The target was a blue (type 1) copper domain-containing protein from Gemmatimonadota, possibly a single domain of a longer chain. The binder was an antibody Fv.

Target sequence: MGRLLALLATIVLFAGCGGHDVSGPMAPESAAVSMPGFSFTPFTTTIVVGETVTYDFPAESHNVIFAKVTGAPADIQETTNQKVTRSFLTAGTFPYDCTIHPGMSAVVVVR

Starting Fv: VH: DVQLQESGPGLVKPSQSLSLTCSVTGYSITSRSYWSWIRQFPGNKLEWMGYINYDGSTSFNPSLKSRFSITRDTSKNQFFLKLNSVTTEDTATYYCTRDHNYGRALAFWGQGTSVTVSS VL: DIQLTQTTSSLSASLGDRVTISCRASQDVDIFLNWYQQKPDGTVKLLIYYVSVLQSGVPSRFTASGSGRDYSLAISNLEQEDIATYFCQQDDSKPYTFGGGTKLEIK

In silico complex, binder last:
Amino acid sequence: MGRLLALLATIVLFAGCGGHDVSGPMAPESAAVSMPGFSFTPFTTTIVVGETVTYDFPAESHNVIFAKVTGAPADIQETTNQKVTRSFLTAGTFPYDCTIHPGMSAVVVVR
Amino acid sequence: DVQLQESGPGLVKPSQSLSLTCSVTGYSITSRSYWSWIRQFPGNKLEWMGYINYDGSTSFNPSLKSRFSITRDTSKNQFFLKLNSVTTEDTATYYCTRDHNYGRALAFWGQGTSVTVSS
Amino acid sequence: DIQLTQTTSSLSASLGDRVTISCRASQDVDIFLNWYQQKPDGTVKLLIYYVSVLQSGVPSRFTASGSGRDYSLAISNLEQEDIATYFCQQDDSKPYTFGGGTKLEIK
């Protein structure tokens, strides 16, 4: 009886990991933004309404502050070593900055 | 709070060099911005001349590259243009600017300074 | 070089009108299309960047749109302070270039 429970727990963990191939960095219901060298990469992230963007914060502290455009998601305050996700529910163009590092800017285009 | 002001001679003779200064207050030119020169000819045509970024690297309009340079003095928070071998076709109003993002979207402009090239 | 064409060099309108200023690029400029306002005294302001995003402090009666090669700026409820020349500009590829301008007059 205990050995079957251990096998089920192992199967659940493996099954949870198996869905990641569908969510590749270019494709899934979300897109990813990294922050190498005080920049946002890619500069332009294009998604469709209802999709998400995942911000991959490095050890260097950054924030994500959106321009005041109707439909922009909530700002992400100063963060390190963490992935933070934002949903975009309105079509439009949504610029954002890191206000800690002047000139560190990018944009999400939602179609 | 960011202010840009152009200064320099209003009259330059043909074949001489034009030198202009952009004085920046309220923001360090070594912060992560790009600093550009734009000129406006008689008849209102605008031309992007080039920029110097926060680390001192430059990019110029190919039409000007052999005559044109941008330098800076970080201790004075100033950047400069130099245009060699001027002709009457270089008569224009010259603006200095600060960008939003990597030399793009010129968010802040100086008042402009008029330069006439005439004998 | 990318050419930007503003076919209307000047236009006249009445206070309270809505006007539209067109800009056509010689090739697709993606999202890298901006609009500037130049007042009669020569002062220049950024109005719109990334095709449609308002610069801070710009009234909401300014709107802009476009894609590919065709872009427009619209001004609703015209006020006397809107007397200016309006320029589109691309910063997709160097050299960055401007349209020829559209002068707006209030009759």
């Amino acid at each position: 009886m205990g050995r079957l429970l251990a096998l089920l727990a192992t199967i659940v963990l493996f099954a949870g990991c198996g869905g990641h191939d569908v969510s590749g960095p270019m494709a899934p219901e979300s897109a990813a933004v990294s922050m190498p060298g005080f920049s946002f990469t890619p500069f332009t992230t294009t998604i469709v309404v209802g999709e998400t963007v995942t911000y991959d914060f490095p050890a260097e502290s950054h924030n994500v502050i959106f321009a005041k455009v109707t439909g922009a998601p909530a700002d992400i305050q100063e963060t390190t070593n963490q992935k933070v996700t934002r949903s975009f529910l309105t079509a439009g163009t949504f610029p954002y900055d890191c206000t800690i590092h002047p000139g560190m800017s990018a944009v999400v285009v939602v179609r | 709070d960011v202010q840009l002001q152009e200064s320099g001679p209003g009259l330059v003779k043909p074949s001489q060099s034009l030198s202009l200064t952009c004085s920046v207050t309220g923001y360090s030119i070594t912060s992560r911005s790009y600093w550009s020169w734009i000129r406006q000819f008689p008849g209102n045509k605008l031309e992007w001349m080039g920029y110097i970024n926060y680390d001192g690297s430059t990019s110029f309009n190919p039409s000007l590259k052999s005559r044109f340079s941008i330098t800076r003095d970080t201790s004075k928070n100033q950047f400069f243009l130099k245009l060699n071998s001027v002709t009457t076709e270089d008569t224009a109003t010259y603006y200095c600017t600060r960008d939003h993002n990597y030399g793009r979207a010129l968010a802040f402009w100086g008042q402009g300074t008029s330069v006439t090239v005439s004998s | 070089d990318i050419q930007l064409t503003q076919t209307t060099s000047s236009l006249s309108a009445s206070l309270g009108d809505r006007v539209t200023i067109s800009c056509r690029a010689s090739q697709d400029v993606d999202i890298f299309l901006n609009w500037y306002q130049q007042k009669p005294d020569g002062t220049v302001k950024l109005l719109i960047y990334y095709v449609s995003v308002l610069q801070s402090g710009v009234p909401s009666r300014f709107t802009a749109s476009g894609s590919g090669r065709d872009y427009s700026l619209a001004i609703s409820n015209l006020e006397q302070e809107d007397i200016a020349t309006y320029f589109c500009q691309q910063d997709d590829s160097k050299p960055y270039t401007f349209g020829g301008g559209t002068k707006l007059e209030i009759k």

The site was a largely nonpolar patch of strands and neighboring loops, with residues numbered sequentially along each chain. Initially, VL I31, F32, Y49, Y50 and V53 together covered target F43, T93, P95, V107 and V109. VH Y27, R32 and N101 met target F38, F43, P102, G103 and S105.

All structures and outcomes were computed rather than measured, and each effect came from comparing predicted interfaces. Every step modified the parent, meaning the best design up to that point.

## Step 1

VH R32W/VL S52T was predicted to be deleterious. In CDR-H1, R32 had rested against target F38 and formed a main-chain hydrogen bond with target G103, while S52 in CDR-L2 only grazed target T93. The variant could not be placed reliably. A rigid indole may have fitted poorly there, but the substitutions were not separated. The parent was kept.

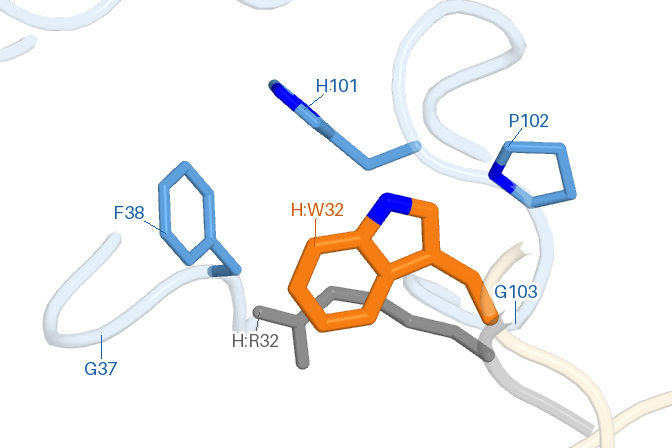
VH R32W near target F38, P102 and G103, with the old side chain gray, the new one orange and target residues blue. In every panel, a dashed line is a polar contact in that particular model; the description keeps to bonds found in a majority of the models.

## Step 2

The calculation favored VH Y54F/Y102T, which became the parent. Position 54 in CDR-H2 made no consistent contact with either ring. In CDR-H3, Y102 had brushed target F38, S39, G103 and S105, whereas threonine brushed only S105. These marginal contacts did not explain the gain.

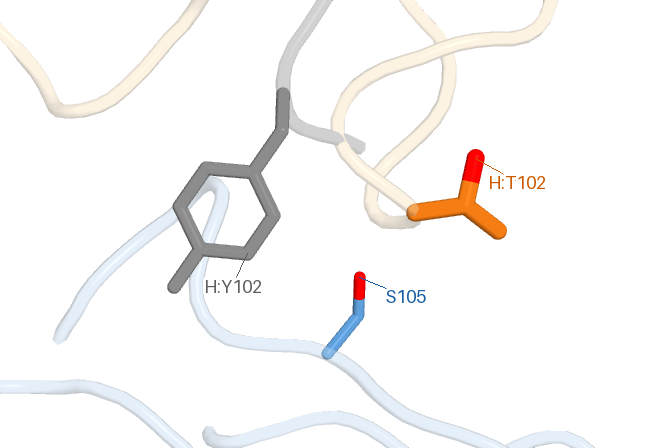
VH Y102T beside target S105, with the old binder laid onto the new pose.

## Step 3

VH N101D/T102F was far inferior by the score and was dropped. Both CDR-H3 residues had made only light contact, N101 with target D97, G103 and S105, and T102 with target S105. No dependable pose remained. Placing a carboxylate near target D97 could have caused repulsion, although the new ring was also a possible cause.

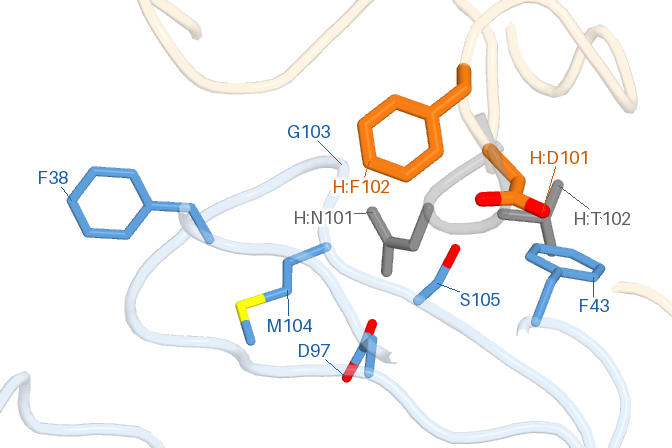
VH N101D/T102F laid onto the earlier pose, near target F43, D97 and S105.

## Step 4

VH D99N/T102F was predicted to be beneficial and was carried forward. The pose shifted, and where threonine had merely skimmed target S105, F102 packed against target A67, P95, Y96 and D97. VL I31 also picked up target V109. CDR-H3 position 99 had no steady contact before or after.

A flat, nonpolar ring suits alanine and proline surfaces, so F102 plausibly contributed, though removing the charge at 99 may also have helped. Since T102F appeared in both steps 3 and 4, N101D became the likelier cause of the earlier loss.

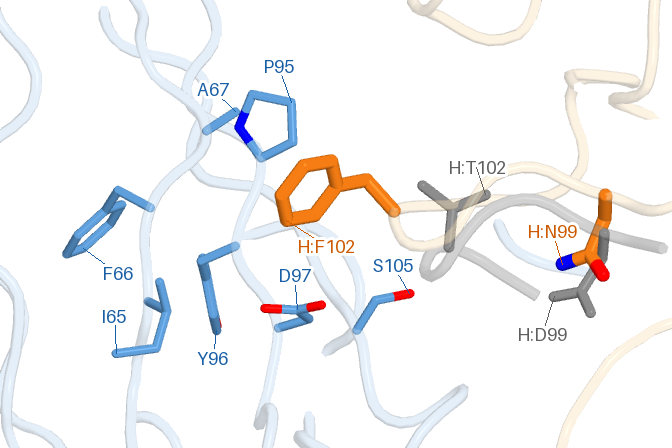
VH D99N/T102F, with target A67, P95, Y96 and D97.

## Step 5

VL F32Y/Y49R was strongly disfavored by the calculation. F32 in CDR-L1 had lain against target F43, and framework residue Y49 against target P95. The variant had no trustworthy placement and was discarded. Both nonpolar contacts had been given more polar side chains, and either change could have been responsible.

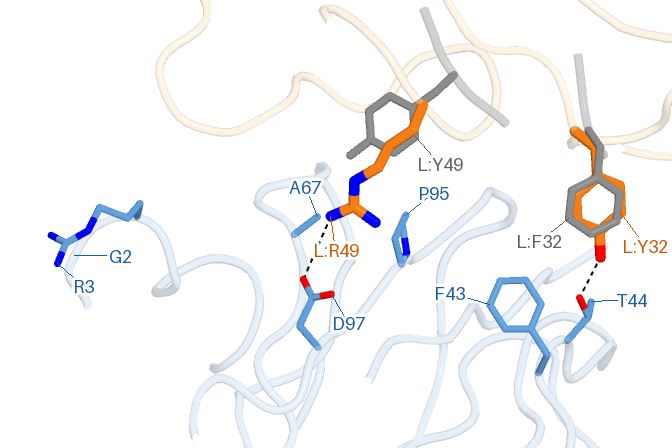
VL F32Y/Y49R, with target F43, T44, P95 and D97.

## Step 6

VL F32E/V53P was predicted to be highly deleterious, leaving the parent in place. F32 had covered target F43, and V53 in CDR-L2 had covered target T93 and P95. After substitution, the complex was not modelled with confidence. Glutamate is a poor partner for a phenyl face, and proline may have distorted the loop.

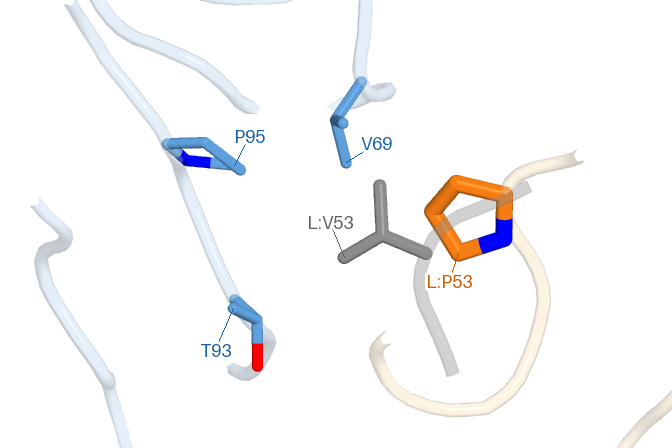
VL V53P near target V69, T93 and P95.

## Step 7

VH G103A/VL D28F scored as inferior and was not kept. VH G103 in CDR-H3 had just reached target S105, and alanine lost that touch. Position 28 in CDR-L1 stayed clear of the target either way. The loop may have needed glycine's flexibility, but the contacts offered little explanation.

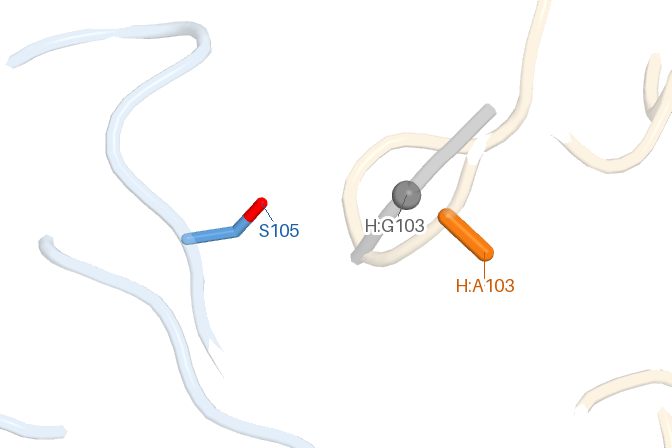
VH G103A beside target S105.

## Step 8

The calculation heavily disfavored VH F102K/VL I31S, and the parent stood. F102 had packed on target A67, P95, Y96 and D97, and I31 in CDR-L1 on target V107 and V109. No reliable pose emerged. Losing hydrophobic groups from both chains probably outweighed any attraction between lysine and target D97.

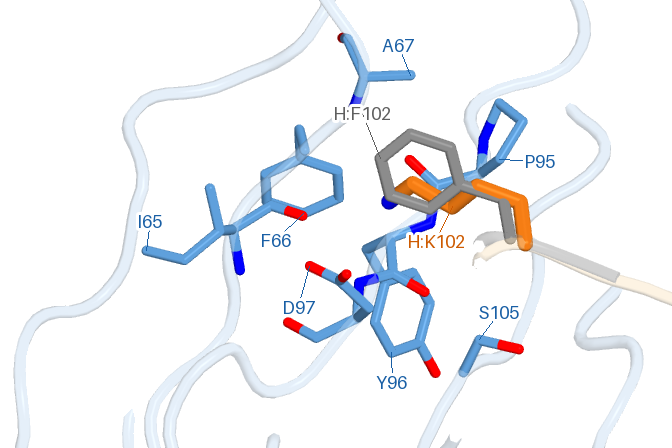
VH F102K laid onto the earlier pose, near target A67, P95, Y96 and D97.

## Step 9

VH N101S/VL D30Y was predicted to be deleterious and was set aside. Serine grazed target D97 and S105 just as asparagine had, and position 30 in CDR-L1 made no lasting contact in either form. Its neighbor VL I31 lost target V109, suggesting an indirect effect that could not be assigned to either substitution.

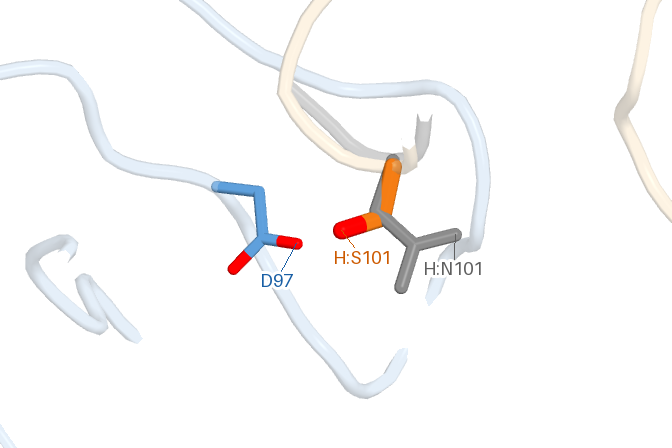
VH N101S beside target D97.

## Step 10

VH R104T/VL Y50M was predicted to be neutral, so the parent was retained. Methionine in CDR-L2 kept the tyrosine's packing on target F43, T93, P95 and V107, presumably because its long, flexible side chain could follow the same surface. CDR-H3 position 104 remained out of steady contact. VH N101 and G103 gained backbone hydrogen bonds to target S105, with no net advantage.

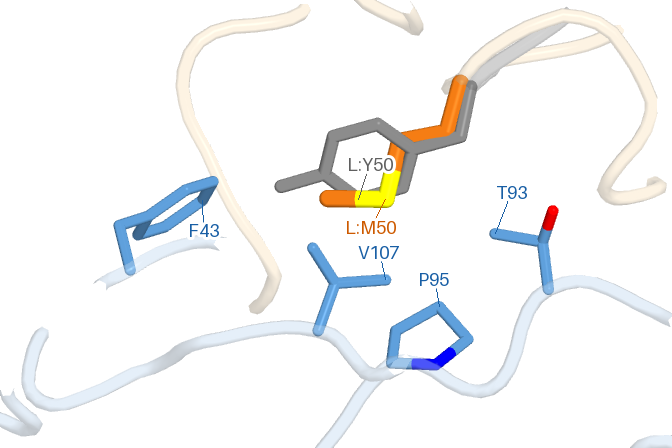
VL Y50M among target F43, T93, P95 and V107.

## Step 11

On its own, VH F102I was far inferior by the score and was rejected. Isoleucine still met target P95, Y96 and D97, but exchanged target A67 for S105. VH G103 also gained a backbone hydrogen bond to target S105. Hydrophobicity alone therefore seemed insufficient at 102, where the reach and flat shape of the ring probably mattered.

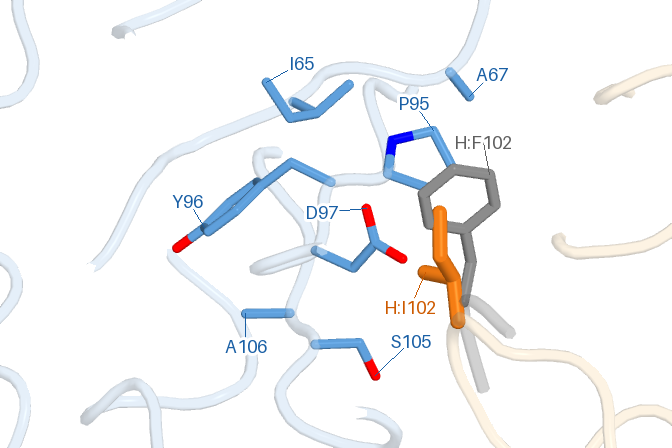
VH F102I, with target A67, P95, Y96, D97 and S105.

## Step 12

VL Y50L was disfavored by the calculation and went no further. Leucine held target P95 and V107 but gave up F43 and T93, and VL I31 lost target V107. Backbone hydrogen bonds from VH N101 and G103 to target S105 appeared without making up the difference. Leucine was probably too short to span the patch that tyrosine and methionine had covered.

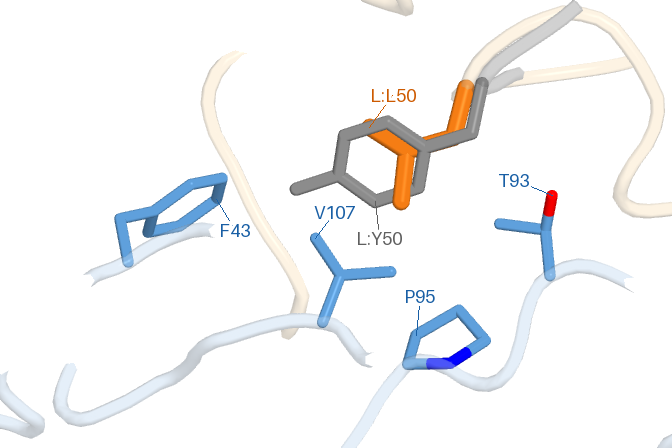
VL Y50L among target F43, T93, P95 and V107.

## Step 13

By the score, VH N101V/F102Y was inferior to the parent, which was kept. Tyrosine preserved the packing on target A67, P95, Y96 and D97. Valine formed a backbone hydrogen bond to target S105, which asparagine had only brushed. The contacts did not account for the decline, which might have come from the added hydroxyl or from branching at 101.

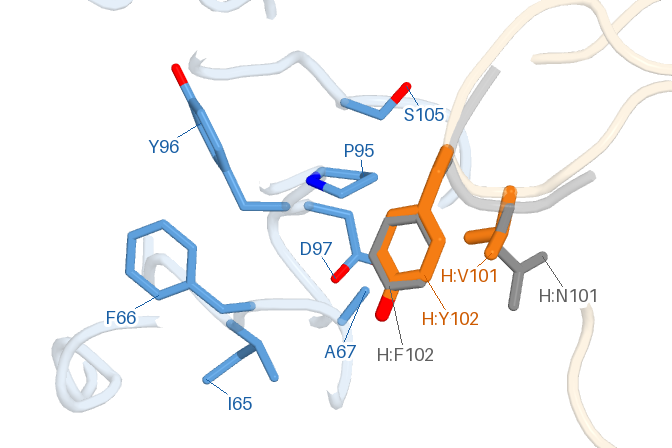
VH N101V/F102Y, with target A67, P95, Y96, D97 and S105.

## Step 14

VL D30R/I31R was predicted to be strongly deleterious and was discarded. D30 had lacked a steady partner, whereas I31 had sat on target V107 and V109. The variant's position was uncertain. Arginine at 31 would suit those valines poorly, and the added positive charge may have been repelled by nearby target R111.

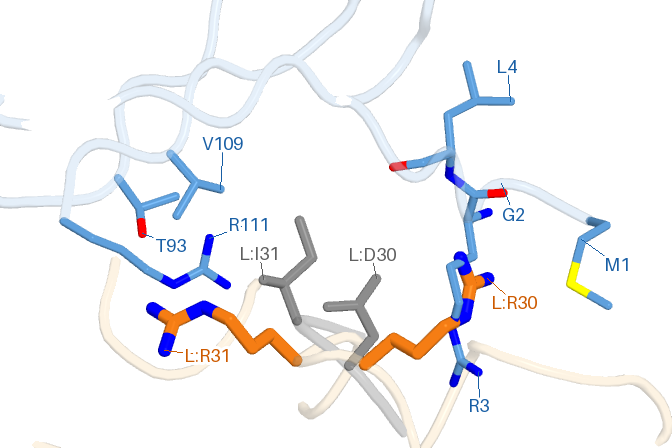
VL D30R/I31R laid onto the earlier pose, near target T93, V109 and R111.

## Step 15

The calculation disfavored VL F32S, so the parent was unchanged. The packing on target F43 disappeared, serine found no regular partner, and the pose shifted. This single substitution supported a role for the phenyl ring in positioning the Fv, consistent with the paired changes in steps 5 and 6.

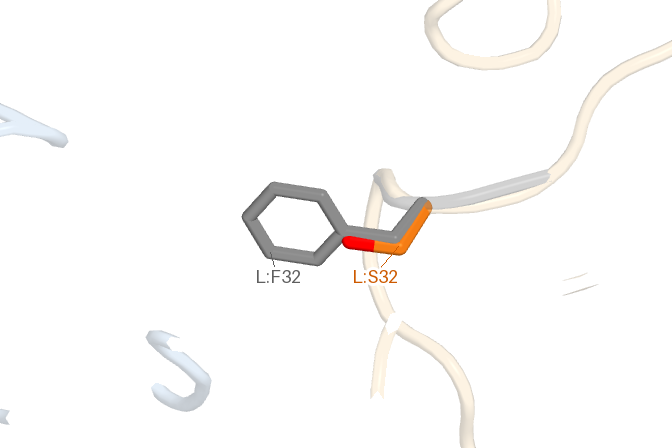
VL F32S, with the old binder laid onto the new pose and no target residue close enough to be drawn.

## Step 16

VL I31W was markedly inferior by the score and was not adopted. Isoleucine had fitted against target V107 and V109, but tryptophan yielded no credible pose. Taken with the serine and arginine variants, this suggested that position 31 needed a side chain both nonpolar and moderate in size.

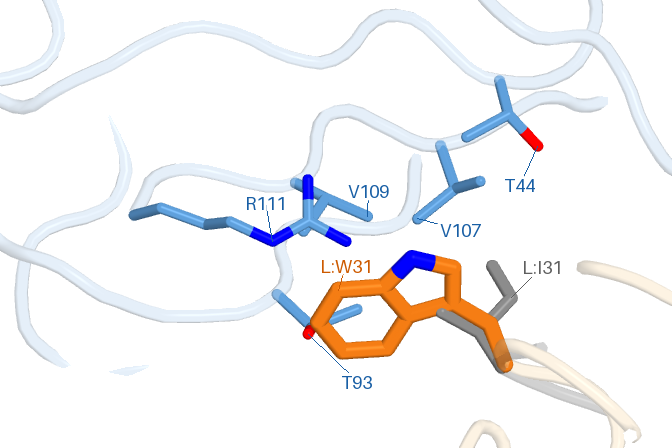
VL I31W laid onto the earlier pose, near target T44, V107 and V109.

## Step 17

VH R32G was predicted to be beneficial and became the parent. Arginine had by now been packing on target P102 and G103, whereas glycine only skimmed P102. VH F54 gained packing on target P102, and VH F102 extended to target F66, although VL I31 lost target V109. Removing a large side chain may have let the VH rings settle closer, which would also fit the result with tryptophan in step 1.

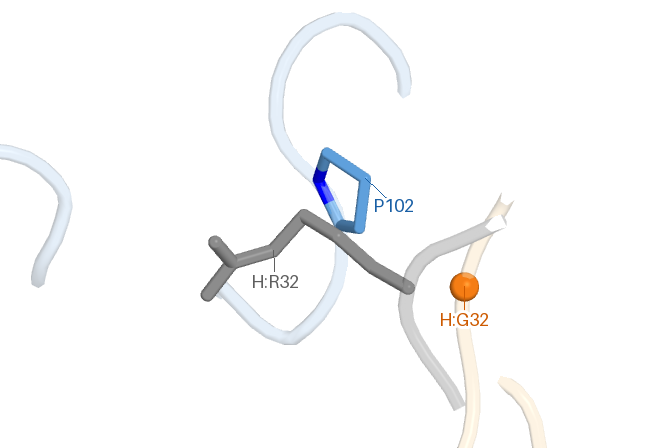
VH R32G beside target P102, with the old binder laid onto the new pose.

## The resulting design

The best design carried VH R32G/Y54F/D99N/Y102F and an unchanged VL. It was far superior to the start by the score, and its interface was predicted with confidence.

Final Fv: VH: DVQLQESGPGLVKPSQSLSLTCSVTGYSITSGSYWSWIRQFPGNKLEWMGYINFDGSTSFNPSLKSRFSITRDTSKNQFFLKLNSVTTEDTATYYCTRNHNFGRALAFWGQGTSVTVSS VL: DIQLTQTTSSLSASLGDRVTISCRASQDVDIFLNWYQQKPDGTVKLLIYYVSVLQSGVPSRFTASGSGRDYSLAISNLEQEDIATYFCQQDDSKPYTFGGGTKLEIK

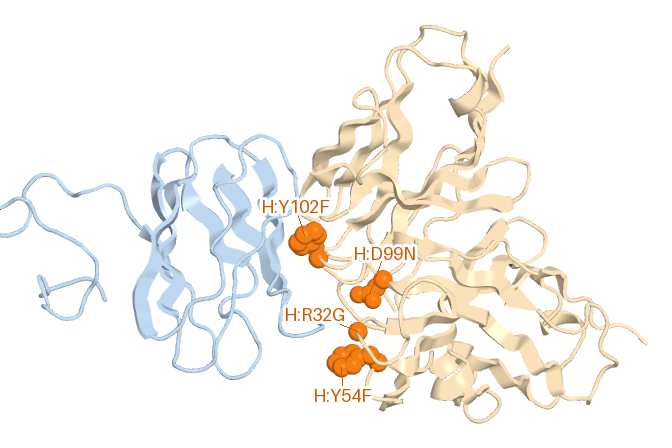
The final complex, with the target pale blue, the binder pale orange and side chains that differ from the start as orange spheres.

## What the predictions favor

The predictions favored close nonpolar packing around target P95, shared between the chains. VH 102 did best as phenylalanine, reaching target F66, A67, P95, Y96 and D97. VH F54 lay against target P102, apparently helped by glycine at VH 32.

On VL, the calculation favored phenylalanine at 32 against target F43 and a medium-sized aliphatic residue at 31 against target V107. Position 50 needed enough reach to span target F43, P95 and V107, which tyrosine supplied and methionine matched in a paired substitution. VL Y49 on target P95 and VL V53 on target T93 and P95 completed the surface, though neither was varied alone.

The clearest things to avoid were isoleucine at VH 102, tryptophan at VL 31, serine at VL 32 and leucine at VL 50. Paired substitutions also argued against putting charge into the nonpolar contacts or an acid at VH 101, near target D97. Extra backbone hydrogen bonds to target S105 did not compensate for lost packing in these predictions.